# Sequence changes in a computed minibinder for a DUF3145 domain-containing protein

The site addressed here poses a mixed chemical problem. Much of it is a helical surface where broad aromatic rings stand among small alanines, so a binder must cover greasy area without clashing. Histidines and arginines interrupt that surface and call for polar or acidic partners placed among the nonpolar ones. The target is a DUF3145 domain-containing protein from Microbacteriaceae, and the binder is a 65-residue minibinder.

Every structure and every outcome described below was computed; none was measured.

Target sequence: MTAAHTLRRHPATTAGVVWIHASQRAMRTHLEWAVGHAVGDALRFVWQPQPAEPGAERAEVHWSGPVGTGAAIASALAGWRDVRFEVTEDPTPGSDGMRWMHTPQLGITAQRIDASGSIVVPEDRIRGAIDAAGTDGRRLLAALDDAMGGAWDRELETYRHASDAAPVIALHRVG

Starting design: MILRPLPMNEEDFAFLKRAIEEMEDKEDLEQLLKAMEHFYELYGGNPDYRRKVEALMRVLRRRMQ

Structure prediction before any mutation:
């Protein structure tokens, strides 16, 4: 064992995905810079139109790097208020996975994903939802749903599916 | 959740400044300036970062004139 260097361990390697679901063309270079810097590699995205929002563009980028890279990507992107994005980081033996989602209306959220794929909602998040709701039961339900990412999933669903394959061409059956 | 911007070294700044200087569409410049102003409101407390963001915004404003 090289004792002198055991204190400078490398984090485990993981991987994930960045989806830019909607952004303006003007942002291309800054988003590429932000993600590339967070990943530690220069990146160029393949930008495509986003049918769900005319004039907006989308991109999907797969990354690999040390545990914690997903958080760095999400942090780098979160300041761009009008960007719709998702970031995932796969679990490793020593660390849960993570998912971040952001929309202009809702801001950013994060869910920890355990090794079995279950969303983990920490106590402080639940307590915050209760405190924010006061005596309003509907606000409490909405806040808890938001803690599980429900509101973000619903807003992003249209963007996720806008590029789905063309409808299956129906053929008349012939006996 | 506590979010912090990525550090922007001098090479990053030069890269981003060049990207702004190469933009041709004035509406794109306006959109980027708006985004940078929001970014500045979030992260302008860091002195080195603030200076670089302010410089980029000044380039944007000049390009829009």
């Amino acid at each position: 064992m090289t004792a002198a260097h055991t204190l400078r361990r490398h984090p485990a390697t993981t991987a994930g995905v960045v989806w830019i679901h909607a952004s303006q063309r003007a942002m291309r270079t800054h988003l590429e810079w932000a993600v590339g810097h967070a990943v530690g590699d220069a990146l160029r995205f393949v930008w495509q139109p986003q049918p769900a929002e005319p004039g907006a563009e989308r991109a999907e980028v797969h990354w690999s790097g040390p545990v914690g890279t997903g958080a760095a990507i999400a942090s780098a992107l979160a300041g761009w208020r009008d960007v719709r994005f998702e970031v995932t980081e796969d679990p490793t033996p020593g660390s849960d996975g993570m998912r971040w989602m952001h929309t202009p209306q809702l801001g950013i959220t994060a869910q920890r994903i355990d090794a079995s794929g279950s969303i983990v909602v920490p106590e402080d998040r639940i307590r915050g939802a209760i405190d924010a709701a006061g005596t309003d039961g509907r606000r409490l339900l909405a806040a808890l749903d938001d803690a599980m990412g429900g509101a973000w999933d619903r807003e992003l669903e249209t963007y996720r599916h806008a590029s789905d394959a063309a409808p299956v061409i129906a053929l008349h059956r012939v006996g | 959740m506590i979010l912090r911007p990525l550090p922007m070294n001098e090479e990053d700044f030069a890269f981003l400044k060049r990207a702004i200087e190469e933009m041709e569409d004035k509406e794109d410049l306006e959109q980027l300036l708006k985004a940078m102003e929001h970014f500045y409101e979030l992260y302008g407390g860091n002195p080195d970062y603030r200076r670089k963001v302010e410089a980029l915004m000044r380039v944007l404003r000049r390009r829009m004139q």

In the starting model, the binder's N-terminal loop lay over the target's Trp33, His37, Trp100 and Ile108. Its first helix met target Thr29, His30 and Trp33. Its second helix ran past target Arg25, Ala26, Met27 and Trp80. Binder Asp25 and Asp28 both formed salt bridges with target Arg25. The third helix made no listed contact. This design was the first template, and each round was compared with the template then in force.

## Round 1: L6P/L32F

Two replacements were made together. Leu6, in the N-terminal loop, packed on target Trp33, Ala34, His37 and Ala76. Leu32, in helix 2, packed on target His30. The pair was strongly disfavored by the calculation, and the template stayed as it was. The variant could not be placed reliably against the target, so no new contacts can be described. Rigid proline may have disturbed the loop, but the round does not separate its effect from that of phenylalanine.

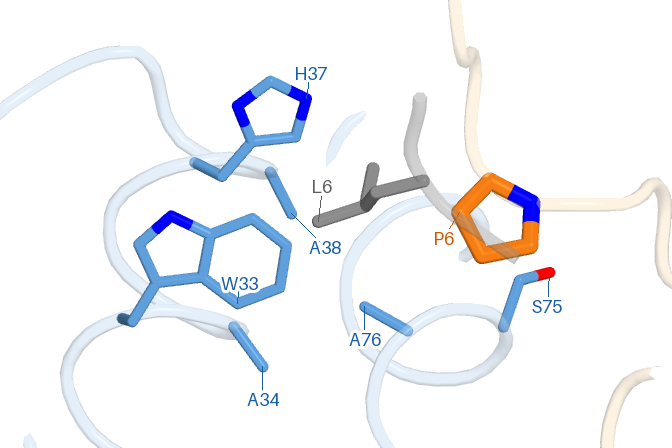
Close-up of L6P, with the old side chain in gray, the new one in orange and target residues Trp33, Ala34, His37, Ala38, Ser75 and Ala76 in blue. The close-ups each come from a single predicted structure, whose polar contacts are dashed; the description keeps to bonds found in a majority of the models.

## Round 2: D28Q

Asp28, in helix 2, formed a salt bridge with target Arg25 and packed on target Ala26. Glutamine is polar but carries no charge. The predicted effect was large and negative, and the template was kept. No trustworthy arrangement of the complex emerged. The likely reason is the loss of the negative charge facing the arginine.

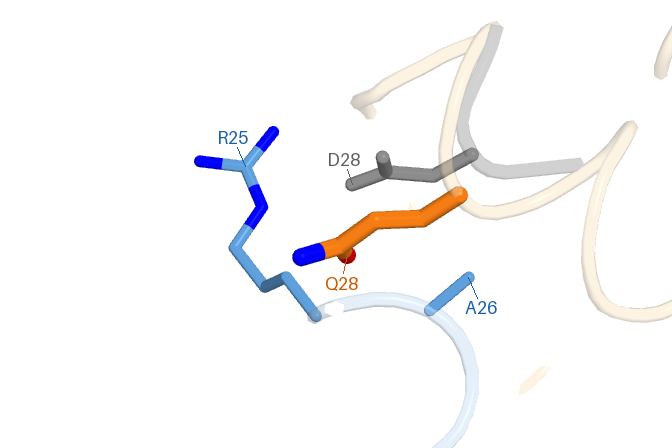
Close-up of D28Q laid onto the earlier design's pose, with target residues Arg25 and Ala26.

## Round 3: R4E/L32Y

Arg4, in the N-terminal loop, made only marginal contact with target Ser75. Leu32 packed on target His30, as before. With glutamate and tyrosine in their places, the variant outperformed the template in silico and became the new template. Glu4 had no lasting contact with the target. Tyr32 packed on target Met27 and His30 and also hydrogen-bonded to His30. Elsewhere, binder Met8 lost its packing on Trp33, Leu16 on His30 and Met23 on Ala26. The tyrosine, both aromatic and polar, probably suited the histidine better than leucine did, although the share due to R4E is unknown.

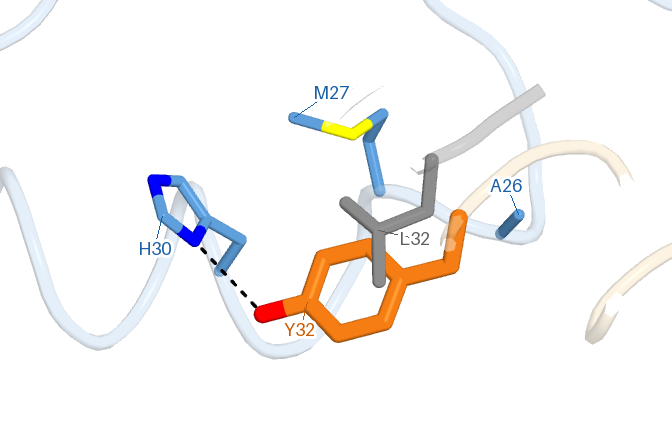
Close-up of L32Y, with target residues Ala26, Met27 and His30.

## Round 4: D28F

Asp28 was replaced again, this time by a large, nonpolar aromatic residue. The aspartate still held its salt bridge to target Arg25 and its packing on Ala26. Phenylalanine was predicted to destabilize the complex severely, and the template did not change. Once more the binder had no dependable placement. Like glutamine, phenylalanine cannot supply the negative charge, which is the simplest explanation for both results.

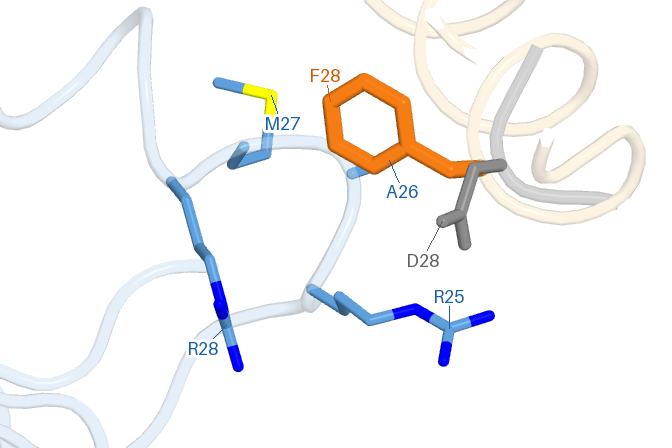
Close-up of D28F laid onto the earlier design's pose, with target residues Arg25, Ala26, Met27 and Arg28.

## Round 5: N9G/Y40S

Asn9 sat in the loop before helix 1, and Tyr40 in helix 2. Neither had a steady contact with the target. Their replacement by glycine and serine improved predicted binding, and both changes were carried forward. The new residues touched nothing on the target either, but binder Met1 now packed on target Ala74 and Ser75. How changes at these two positions led to that shift is not clear from the contacts, and the gain cannot be divided between them.

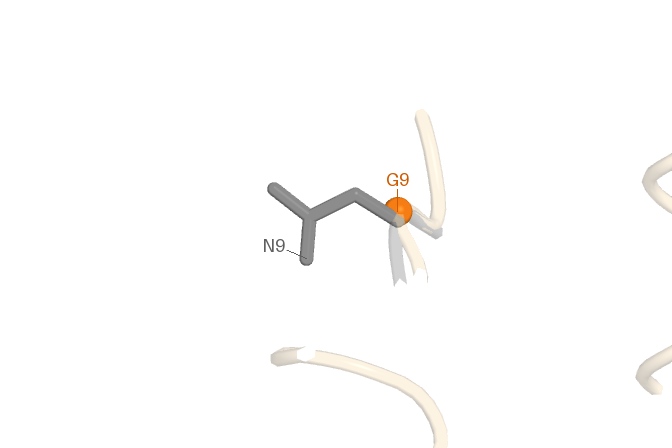
Close-up of N9G, where no target residue is close enough to be drawn.

## Round 6: L6V

Leu6 still packed on target Trp33, Ala34, His37 and Ala76. Valine is also nonpolar but slightly smaller. The replacement, made alone, was favored by the calculation, and Val6 entered the template. It packed on the same four target residues, so the contact list does not explain the gain. A slightly smaller side chain may simply fit better beside the alanines.

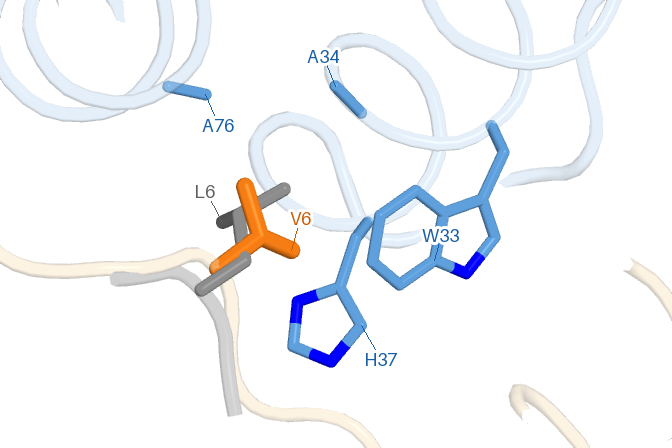
Close-up of L6V, with target residues Trp33, Ala34, His37 and Ala76.

## Round 7: M23Q

Met23, in the loop between helices 1 and 2, had only a marginal contact with target Ala26. Glutamine is of similar length but polar. Predicted binding was greatly reduced, and the template was retained. Gln23 made no steady contact with the target, and binder Leu42 lost its packing on target Gly79. A polar side chain was probably a poor substitute for methionine here, though so slight a contact hardly accounts for so large a drop.

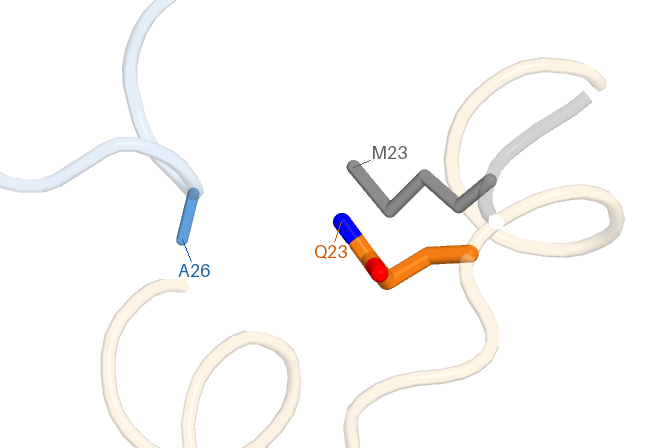
Close-up of M23Q, with target residue Ala26.

## Round 8: E37K/E54K

Glu37, in helix 2, and Glu54, in helix 3, had no steady contact with the target. Both were changed to lysine, reversing their charge. Predicted binding was essentially unchanged, and the template stood. The lysines did not reach the target either, which fits the flat result.

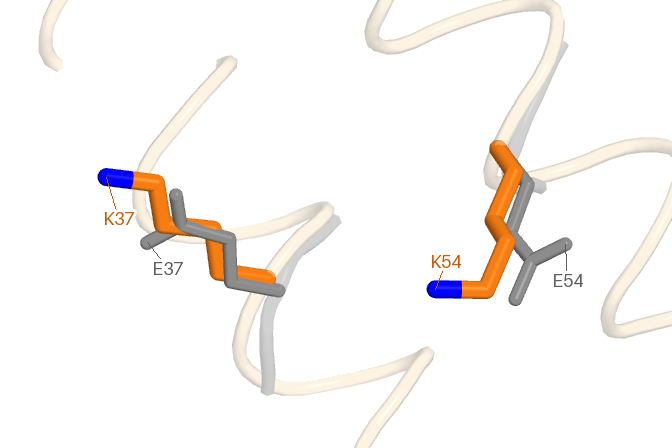
Close-up of E37K and E54K, where no target residue is close enough to be drawn.

## Round 9: L60I

Leu60, in helix 3, did not touch the target. Isoleucine is a nonpolar residue of the same size with a different branching. The calculation found little difference, and the replacement was not adopted. Ile60 made no target contact, yet binder Met1 lost its packing on target Ala74 and Ser75. Those contacts, which had appeared in round 5, therefore seem not to be decisive by themselves.

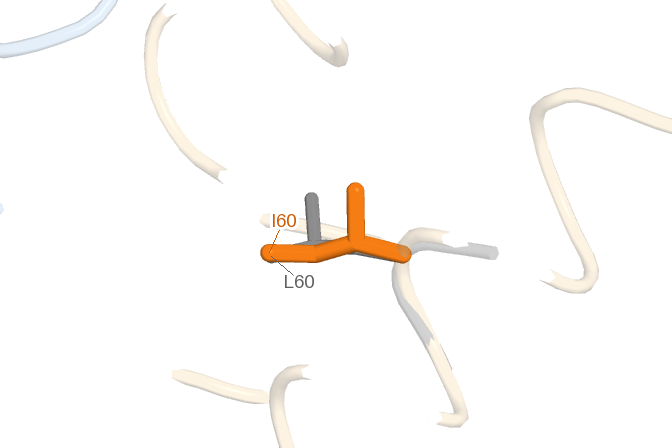
Close-up of L60I, where no target residue is close enough to be drawn.

## Round 10: M23K

The marginal contact between Met23 and target Ala26 was tested again, now with a positively charged side chain. Lysine underperformed the template in silico by a wide margin, so methionine stayed. The model offered no reliable placement for the variant. Together with the glutamine result, this suggests that polar or charged side chains are poorly suited to position 23.

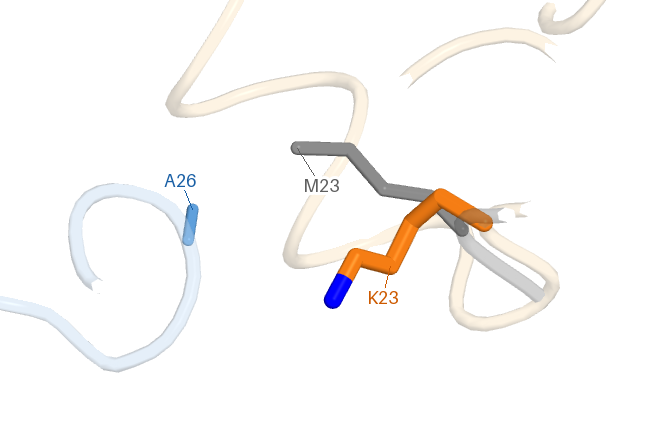
Close-up of M23K laid onto the earlier design's pose, with target residue Ala26.

## Round 11: M23Y/D25P

Met23 still brushed target Ala26, while Asp25, in the same loop, formed a salt bridge with target Arg25. Tyrosine and proline replaced them together. The pair was predicted to destabilize the complex strongly, and the template was unaltered. Tyr23 did gain contacts: it packed on target Arg25 and Ala26 and hydrogen-bonded to the backbone of Ala26. Pro25 kept only a trace of contact with Arg25, and binder Phe39 lost its packing on target His30. Loss of the salt bridge is a plausible cause, but the two replacements were not tested apart.

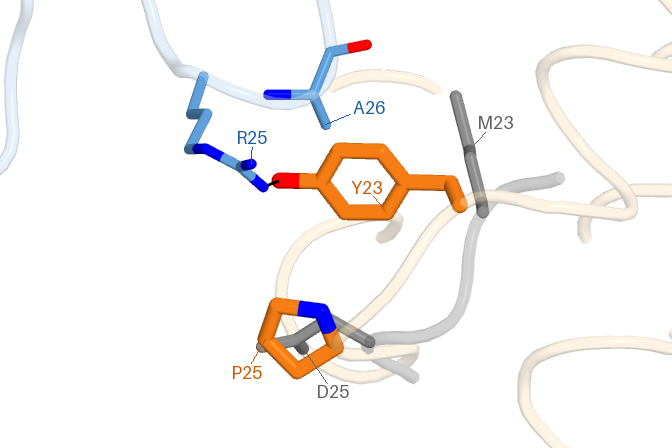
Close-up of M23Y and D25P, with target residues Arg25 and Ala26.

## Round 12: E37K

Glu37 was changed to lysine alone, without the helix 3 replacement of round 8. It had no steady contact with the target. The predicted effect was neutral, and glutamate remained in the template. Lys37 also stayed clear of the target, consistent with a position that tolerates either charge.

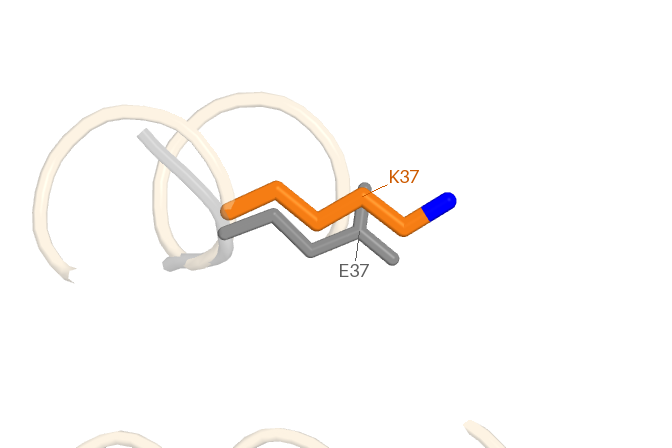
Close-up of E37K, where no target residue is close enough to be drawn.

## Round 13: R61E/R62E

Arg61 and Arg62, near the end of helix 3, made no steady target contact. Both became glutamate, a change from positive to negative charge. Predicted binding held level, and the template was left alone. Neither glutamate met the target, so distance from the interface probably explains the indifference.

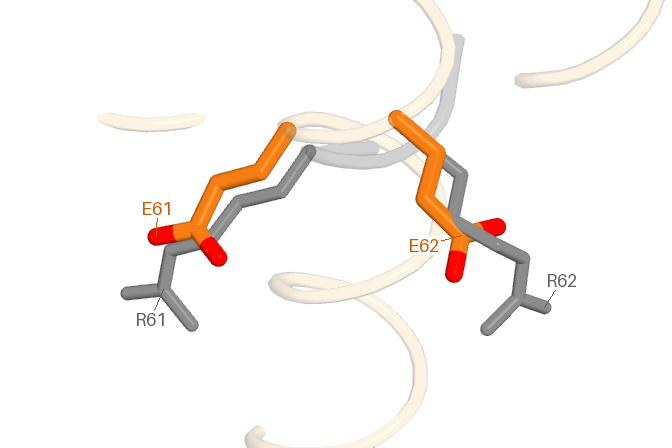
Close-up of R61E and R62E, where no target residue is close enough to be drawn.

## Round 14: P7T/Y43H

Pro7, in the N-terminal loop, packed on target His37 and hydrogen-bonded to it through its backbone. Tyr43, at the end of helix 2, had a marginal contact with target Gly79. With threonine and histidine there, predicted binding was reduced, and the template was kept. Thr7 retained the backbone hydrogen bond and added one from its side chain to His37, but no longer packed on it. His43 packed on target Ala78 and Gly79. Met1 exchanged Ala74 and Ser75 for Thr109 and Ala110, Leu3 gained Ser75, and Val6 lost Trp33. The lost nonpolar packing may have outweighed the added contacts, though the two replacements cannot be judged separately.

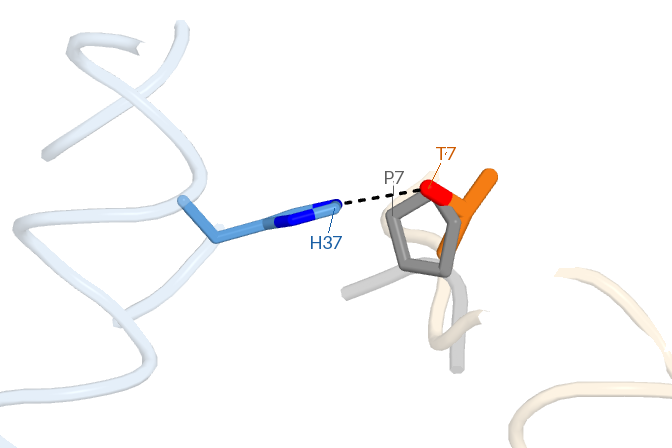
Close-up of P7T, with target residue His37.

## Round 15: K26R/V59A

Lys26, at the start of helix 2, and Val59, in helix 3, had no steady target contact. Arginine kept the positive charge at 26, and alanine shortened the side chain at 59. The calculation rated the variant about equal to the template, which was not changed. Neither new residue reached the target, in keeping with that result.

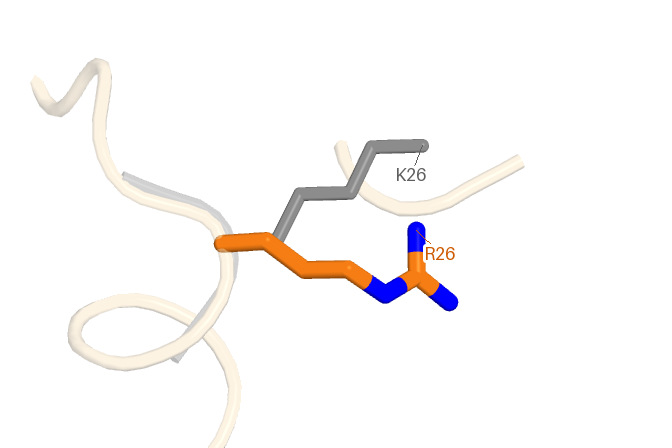
Close-up of K26R, where no target residue is close enough to be drawn.

## Round 16: Y32F/A35M

Tyr32 packed on target Met27 and His30 and hydrogen-bonded to His30. Ala35, one helical turn further along helix 2, packed on target Met27 and Trp80. Phenylalanine kept the ring but removed the hydroxyl, and methionine was much larger than alanine. The pair was strongly disfavored in silico, and the template stood. No credible placement was obtained. Loss of the hydroxyl, crowding at position 35, or both could be responsible.

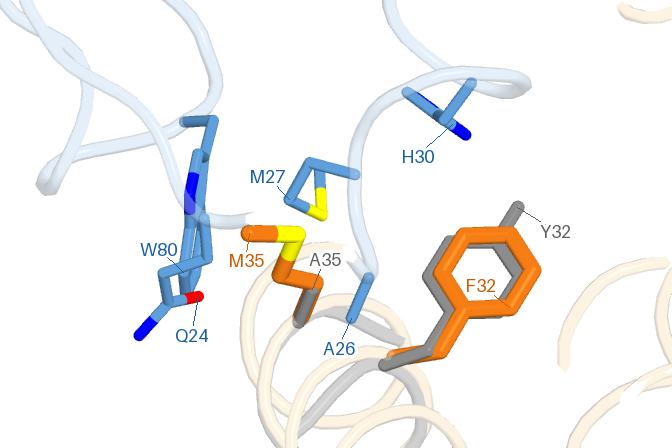
Close-up of A35M and Y32F laid onto the earlier design's pose, with target residues Gln24, Ala26, Met27, His30 and Trp80.

## The final design

The best design overall was the template set in round 6. It carried R4E, L6V, N9G, L32Y and Y40S, and its predicted binding was far better than that of the starting design.

Final design: MILEPVPMGEEDFAFLKRAIEEMEDKEDLEQYLKAMEHFSELYGGNPDYRRKVEALMRVLRRRMQ

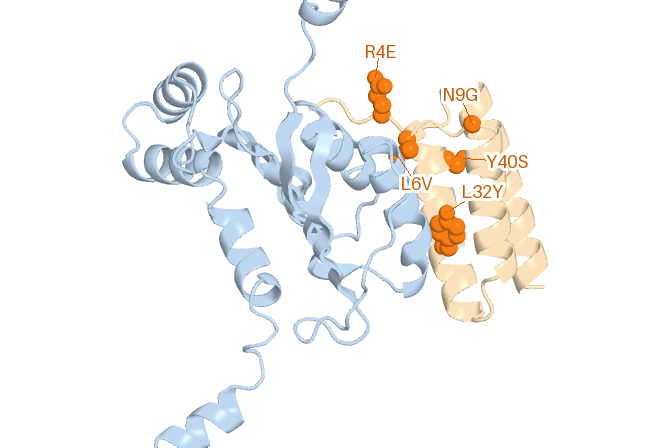
The whole final complex, with the target in pale blue, the binder in pale orange and the side chains that differ from the start as orange spheres.

## What this target wants from a binder

The predictions favor a negative charge opposite target Arg25. Aspartate at binder position 28 is the best-supported case, since neither a neutral amide nor an aromatic ring could replace it. Asp25 appears to help in the same way, but it was changed only alongside Met23.

Facing target His30 and Met27, they favor an aromatic residue with a hydroxyl at position 32. Tyrosine arrived together with R4E, and phenylalanine failed twice, each time in company, so this lesson is likely rather than isolated. Next to it, a small residue at 35 seems prudent beside target Met27 and Trp80.

Over target Trp33, Ala34, His37 and Ala76, a compact nonpolar side chain at position 6 is favored, with valine ahead of leucine. Proline at 7 is best kept, with the caution that its replacement was paired with another. At 23, methionine is preferred, and glutamine and lysine are to be avoided.

Asp12, Phe15, His38 and Phe39 also contact the target in the final model, but they were never varied, so their importance remains untested. Positions away from the interface, such as 37 and those tested in helix 3, tolerated changes of charge or shape. They leave room to adjust other properties, whereas the contacting positions call for matched charge, size and polarity.